Fitting a nanobody to a Ferrimonas lipoprotein carrier

The site posed a problem of mixed chemistry: aromatic and aliphatic side chains lay among acids and glutamines, so a binder had to cover greasy surface without stranding polar groups. The target was the outer-membrane lipoprotein carrier protein from Ferrimonas, and the binder was a nanobody. Everything said here about binding, structures and outcomes alike, comes from computed predictions rather than measurements.

Target sequence: MNKPFYAAALMGLAAMPLTANEADALQQRLAALSQFSAEFEQQAFDFDGQLVQESQGLIALQAPLRFAWEQSEPEPLTLVSDGEAVWYFDPFVEQVTVTPVEQALAQTPLALISSQDSALWAQWQVSKVDGCYQLVQKEQPEITMGICFSGEAIESLTLTDAQGTKTVMSLKAFSDQPVAAERFVFEPADGVFIDDQR

Starting nanobody: QVQLVESGGGLVQAGGSLRLSCAASGFDNPVWRMEWYRQAPGKEREGLGAIFTNGHGTRYADSVKGRFTISRDNAKNTVYLQMNSLKPEDTAVYYCNVRTFENIFNNYSYWGQGTQVTVSA

The two are predicted to dock like this:
Amino acid sequence: MNKPFYAAALMGLAAMPLTANEADALQQRLAALSQFSAEFEQQAFDFDGQLVQESQGLIALQAPLRFAWEQSEPEPLTLVSDGEAVWYFDPFVEQVTVTPVEQALAQTPLALISSQDSALWAQWQVSKVDGCYQLVQKEQPEITMGICFSGEAIESLTLTDAQGTKTVMSLKAFSDQPVAAERFVFEPADGVFIDDQR
Amino acid sequence: QVQLVESGGGLVQAGGSLRLSCAASGFDNPVWRMEWYRQAPGKEREGLGAIFTNGHGTRYADSVKGRFTISRDNAKNTVYLQMNSLKPEDTAVYYCNVRTFENIFNNYSYWGQGTQVTVSA
Repeated sequence: MNKPFYAAALMGLAAMPLTANEADALQQRLAALSQFSAEFEQQAFDFDGQLVQESQGLIALQAPLRFAWEQSEPEPLTLVSDGEAVWYFDPFVEQVTVTPVEQALAQTPLALISSQDSALWAQWQVSKVDGCYQLVQKEQPEITMGICFSGEAIESLTLTDAQGTKTVMSLKAFSDQPVAAERFVFEPADGVFIDDQR
Repeated sequence: QVQLVESGGGLVQAGGSLRLSCAASGFDNPVWRMEWYRQAPGKEREGLGAIFTNGHGTRYADSVKGRFTISRDNAKNTVYLQMNSLKPEDTAVYYCNVRTFENIFNNYSYWGQGTQVTVSA
């Protein structure tokens, strides 16, 4: 009576790729930064790699969807989200343009920083390289973003749009201390023209 | 590829008129506004005025108010600077600037190469 030979092959558990978890890791890391302020320097490069914009100023953010962008160079510009609309104030022409906040944030790193919406996060393939997160839009993979950290602080944000224009925003003097709520309110002075595109 | 082409510069006598054009092309993002600037030798660049796509926000620097007029042709994506009653102090390189808006992060400014205007006494 011959007993069959039992070869028990223990196949090791296939480790799931860690890259499948990088979106969750980035989202958790950004959730811990529910508010912050920083100095910014921004550079934009056209598709030929030529510098077309260099600017600097202050940025503050308070999730959800509140932010303030106060450009000082090359010329003053104020951009404020109150959580519902974005107010673009240009003191040179004394005009404000108002847009829905969702439209103003679309396809930007600030949308991901300011939102935990799972449908939004599902649009992006996330990977990590050398302390930076790289994000590729799943339906338009020419659109990419980068979020780099130095310790717990955001060091830089990048965006490559559909035309290949690359914008790099570097953050300095980063602070996660509370930001005063009045930073996120814009009230036009008398005589300011309002271009309401809501 | 974004291109801004200024034209219409040249030599003109004081009291004369000149019309500058700035043709904009290669923008996929909506043009938010178009602006005219000038820079005289040894001076800082001076903003002259701006016009939005919807025609709102036209403003003129005090140095040119009443003499210069900005207009646009949306079908040609072109902005014009009509300069009347020219003075020698209007001698400068004139630049067009275009601002686009897609979102708050893609809020870019583009400069033309400039066109020389020389006003002789």

Numbering runs sequentially along each chain, not by an antibody scheme, and all mutations were in the binder. At the start, the binder's CDR3 loop set I104 and F105 against hydrophobic target residues, CDR2 lay along target V93 and Q95, and R33 of CDR1 formed salt bridges with target E75 and D90. Each trial was compared with the best design so far, called the working design.

Trial 1 combined F to Y at position 52 with Y to K at position 108, and the result was level by the score. In CDR2, the new hydroxyl allowed a hydrogen bond to target D90. In CDR3, lysine gave up tyrosine's contacts with target A44 and T167 but formed a salt bridge with target D161. The pose shifted and other contacts were lost, perhaps offsetting these gains. Neither mutation was kept.

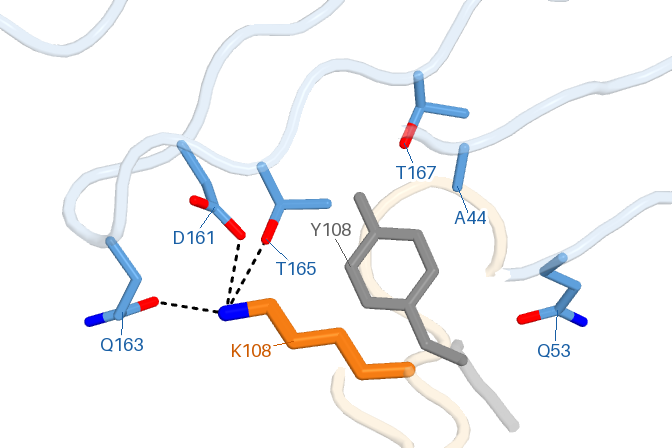
Y to K at position 108 near target D161, Q163 and T165, with the old side chain gray, the new one orange and target residues blue. Throughout, dashed lines are the polar contacts of just the one model drawn; the text counts only contacts that most of the models share.

Trial 2, I to P at position 104, also tied with the working design. Isoleucine had packed on target F67, L79, A104, L105 and L110, with a backbone hydrogen bond to target A104. Proline, which has no backbone NH, lost that bond and kept only target F67 and L79. New contacts by neighboring CDR3 residues may have compensated. Isoleucine stayed.

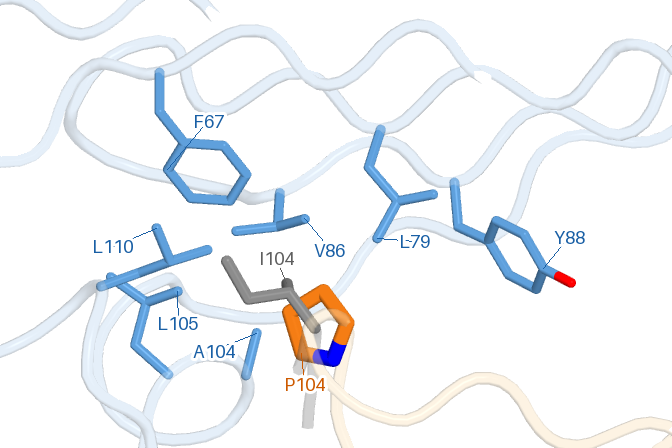
I to P at position 104 among target F67, L79, A104 and L110.

In trial 3, D to N at position 28 made no real difference to the score. The neutral amide packed on target Q163, which the aspartate had only grazed, while binder N54 lost its hydrogen bond to target D195. The mutation was left behind.

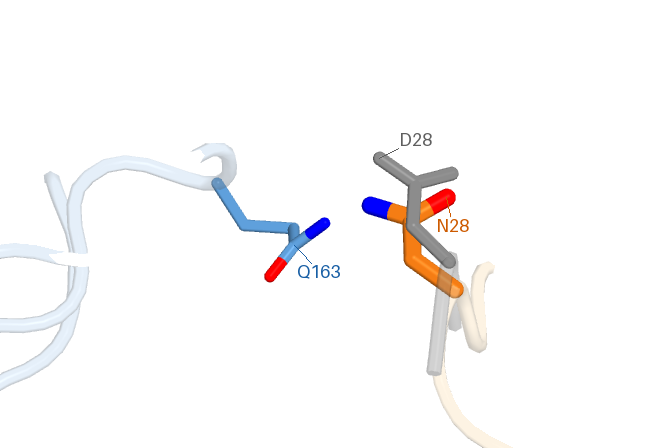
D to N at position 28 beside target Q163.

Trial 4 brought together G to M at position 47, N to Q at position 103 and S to L at position 109, and was inferior by the score. Framework G47 had brushed target F92, N103 had bonded to the backbone of target A106 and packed on target T108, and the backbone of S109 had bonded to target Q53. The variant could not be placed reliably, so no single culprit emerged, and all three were dropped.

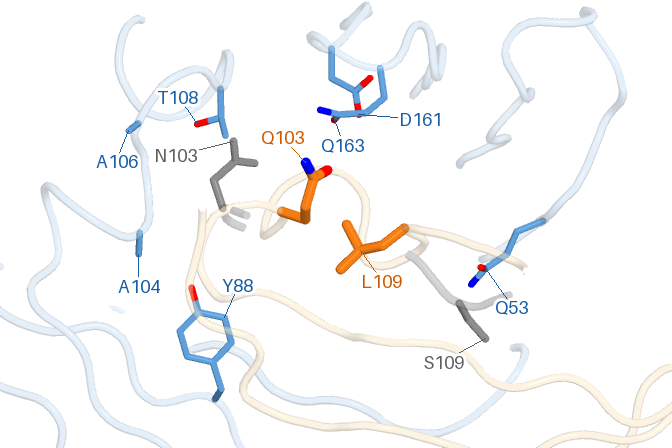
N to Q at position 103 and S to L at position 109, with target Q53, A106 and T108.

Trial 5, F to Y at position 105, proved inferior by the score and was discarded. Phenylalanine had nestled among target T108, P109, L157, L159, T167 and M169. No trustworthy pose emerged for tyrosine, but a plausible inference was that this largely nonpolar pocket offered its hydroxyl neither room nor a partner.

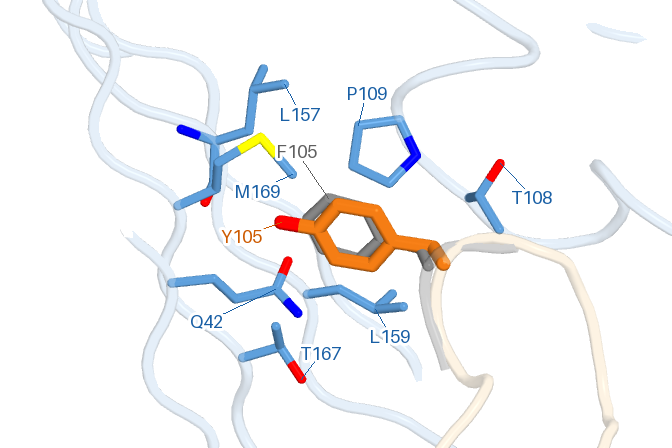
F to Y at position 105 among target P109, L157, L159 and M169.

Trial 6 changed N to R at position 107 and was superior by the score. Asparagine had scarcely reached target L77 and Y88, whereas arginine packed on target L79 and Y88. No salt bridge appeared, so the benefit probably came from its longer reach and from new contacts nearby, including binder F105 on target L110. R107 entered the working design.

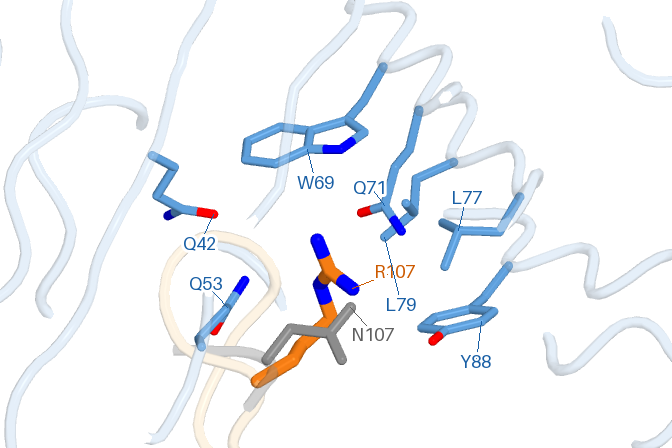
N to R at position 107 near target L77, L79 and Y88.

Trial 7 paired A to M at position 50 with I to W at position 104 and was far inferior by the score. Alanine had lightly touched target V93, while isoleucine had sat against target F67, W69, L79, A104 and L110. Either larger side chain could have crowded the interface, though the modelled pose was too uncertain to tell. Neither was retained.

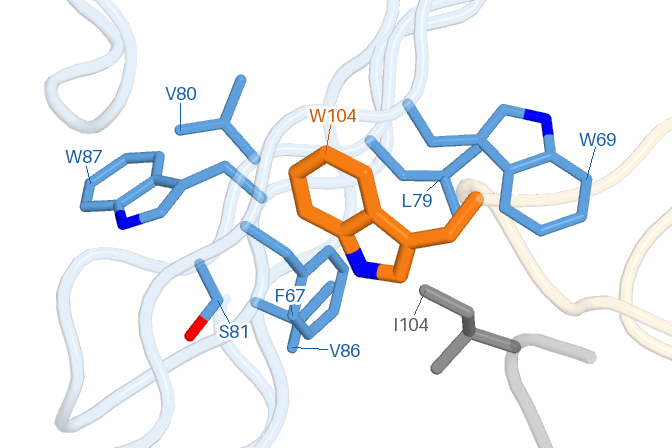
I to W at position 104, overlaid on the earlier design's pose, near target F67, W69 and L79.

Trial 8 returned to I to P at position 104, now alongside R107, and was far inferior by the score. Proline removed isoleucine's branched side chain and backbone NH, and no dependable pose was found. The same mutation had been neutral in trial 2, so its effect apparently depended on the surrounding loop. The working design was unchanged.

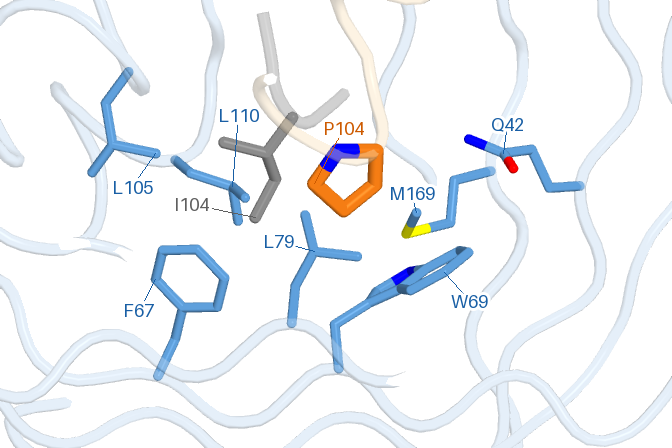
I to P at position 104 with target F67, W69, L79 and L110.

Trial 9 combined F to A at position 52, F to I at position 101 and I to P at position 104, and came out superior by the score. In a shifted pose, alanine still touched target V93 and Q95, and I101 added target L79 to phenylalanine's contact with target Y88. Proline packed on target F67, W69, L79 and L110, and a backbone hydrogen bond to target Q42 replaced the one to target A104.

Binder R33 and A50 also settled against target F92, and in this design R107 hydrogen-bonded to target Q53, S55 and Q71. Since proline alone had fared badly on the same background, the smaller residues at 52 and 101 may have permitted a seating that suited it. All three were carried forward, with the credit shared.

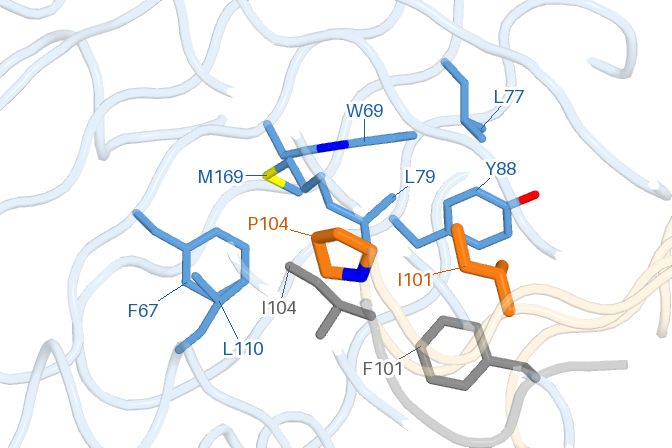
I to P at position 104 and F to I at position 101, near target F67, W69, L79 and Y88.

Trial 10, T to L at position 53 with E to M at position 102, left the score essentially unchanged. Leucine traded threonine's hydrogen bonds with target Q95 and D195 for a backbone bond to the former and packing on the latter. Methionine packed on target Q103 and A104, where glutamate had made little contact. The extra packing brought no net gain, and neither mutation was adopted.

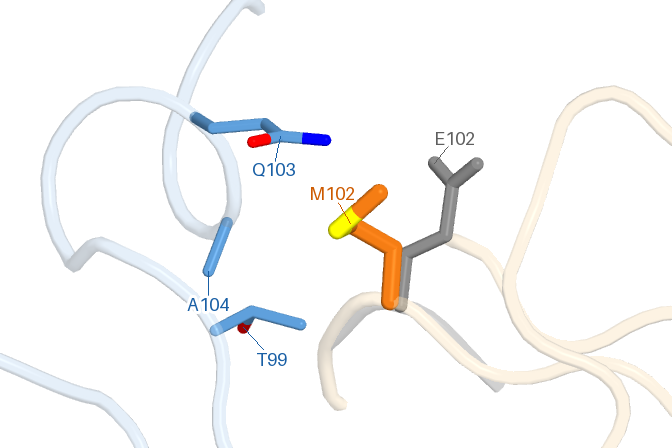
E to M at position 102 beside target T99, Q103 and A104.

In trial 11, A to W at position 52 and R to I at position 107 gave a design far inferior by the score. Tryptophan reached target F193 and isoleucine packed on target W69 and L79, but arginine's hydrogen-bond network shrank to a backbone bond with target Q53. The pose moved, and binder R33 lost its salt bridge to target E75. Added hydrophobic contact seemed a poor exchange for these polar links, and both mutations were dropped.

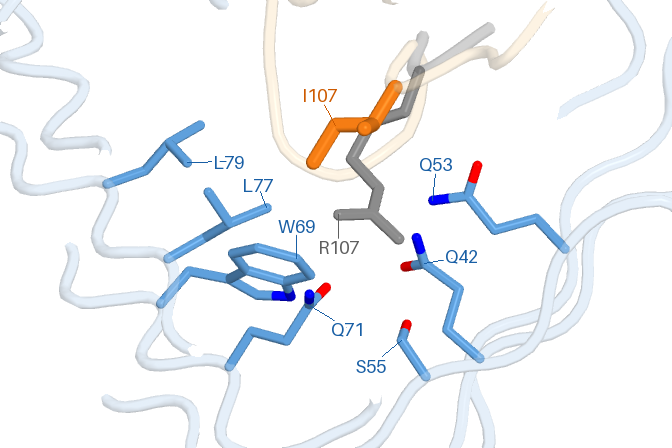
R to I at position 107 among target Q53, S55, W69 and Q71.

Trial 12 changed N to E at position 103 and was inferior by the score. Asparagine had bonded to the backbone of target A104 and packed on target T108, whereas glutamate only skimmed target L79 and Y88. Its side chain is longer and cannot donate a hydrogen bond when charged, which may explain the loss. Binder P104 also left target F67. Asparagine remained.

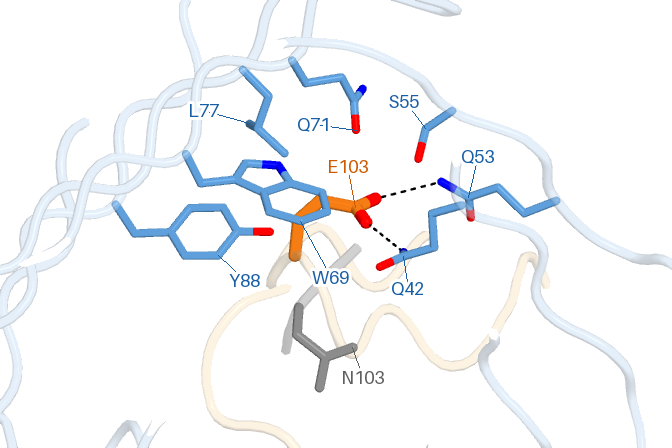
N to E at position 103, with the old binder overlaid on the new pose, near target W69, L77 and Y88.

Trial 13 joined F to L at position 105 with R to M at position 107, and this pair too was inferior by the score. Leucine kept target P109, T167 and M169 but no longer reached target L110, L157 or L159. Methionine packed on target W69, L77 and L79 without replacing arginine's hydrogen bonds. Either loss could have mattered, and neither mutation was kept.

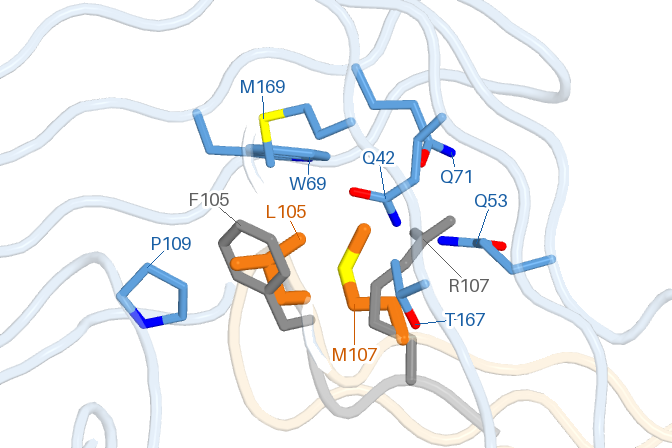
F to L at position 105 and R to M at position 107, with target Q53, W69, P109 and M169.

Trial 14, A to V at position 50 with F to L at position 105, was far inferior by the score. Valine touched target F92 as alanine had, while leucine again filled less of the pocket, losing its packing on target L110, L159 and T167. The pose shifted, pulling binder R33 off target F92. Leucine was suspect, though never tested alone, and the pair was set aside.

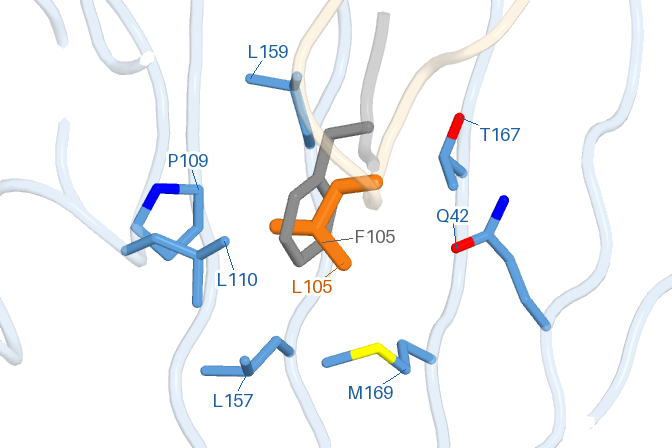
F to L at position 105 among target P109, L110, L157, L159 and M169.

Trial 15 made V to I at position 31 and N to Q at position 103, with a result inferior by the score. Neither residue at 31 held a steady contact in this comparison. Glutamine lost asparagine's bond to the backbone of target A104 and its packing on target T108, and the pose shifted. As glutamine keeps the amide, this suggested that length mattered at 103. Both mutations were discarded.

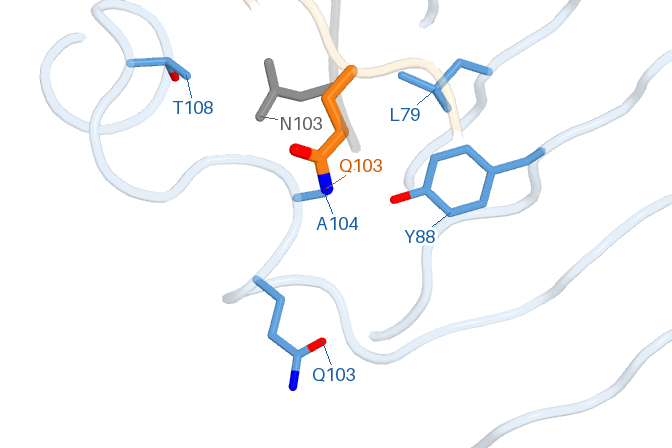
N to Q at position 103 near target Y88, A104 and T108.

Trial 16 combined N to S at position 54 with T to I at position 100 and was far superior by the score. Asparagine had packed on target F193, and the smaller serine kept that contact while adding packing on target D195 and a hydrogen bond to target Q95. Position 100 had no persistent target contact before or after, although neighboring I101 gained target L77. Isoleucine may have shaped the loop, but the contacts could not apportion the gain. Both mutations were kept.

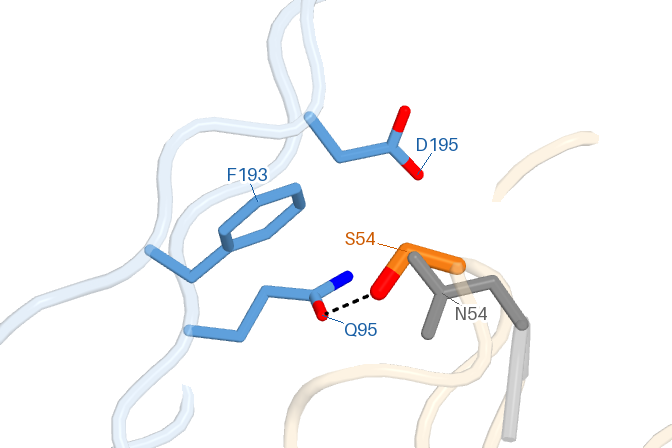
N to S at position 54 beside target Q95, F193 and D195.

This design was the best overall, far superior to the start by the score, with a confidently predicted interface. It carried A52, S54, I100, I101, P104 and R107.

Final nanobody: QVQLVESGGGLVQAGGSLRLSCAASGFDNPVWRMEWYRQAPGKEREGLGAIATSGHGTRYADSVKGRFTISRDNAKNTVYLQMNSLKPEDTAVYYCNVRIIENPFNRYSYWGQGTQVTVSA

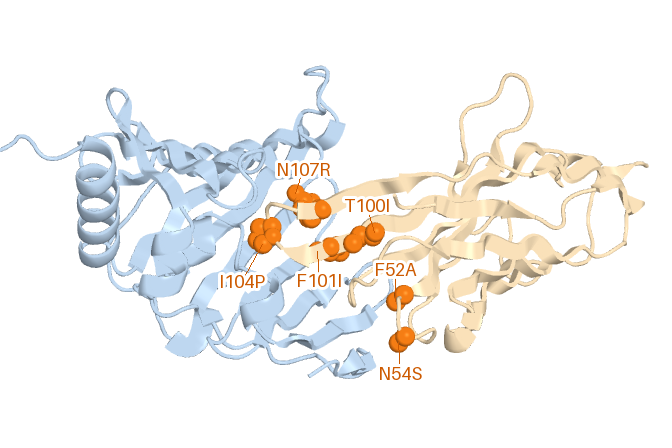
The final complex, with the target pale blue, the binder pale orange and side chains that differ from the start as orange spheres.

The predictions favored a hydrophobic CDR3 core flanked by well-placed polar groups. Binder F105 filled the pocket around target P109, L110, L157, L159 and M169, while I101 and P104 covered the patch around target F67, W69, L79 and Y88. Proline was part of a gain only together with A52 and I101. Position 103 favored a short amide against the target backbone, and position 107 a long hydrogen-bond donor reaching target Q53, S55 and Q71. Outside CDR3, the best design had small residues at 50, 52 and 54 along target F92, V93 and Q95, with R33 pairing with target E75 and D90.

The predictions argued against tyrosine at 105, glutamate at 103 and proline at 104 with R107 but without its companion mutations. Less certainly, because they were tried only in combinations, they also disfavored leucine at 105, glutamine at 103, nonpolar residues at 107, larger residues at 50 and tryptophan at 52 or 104.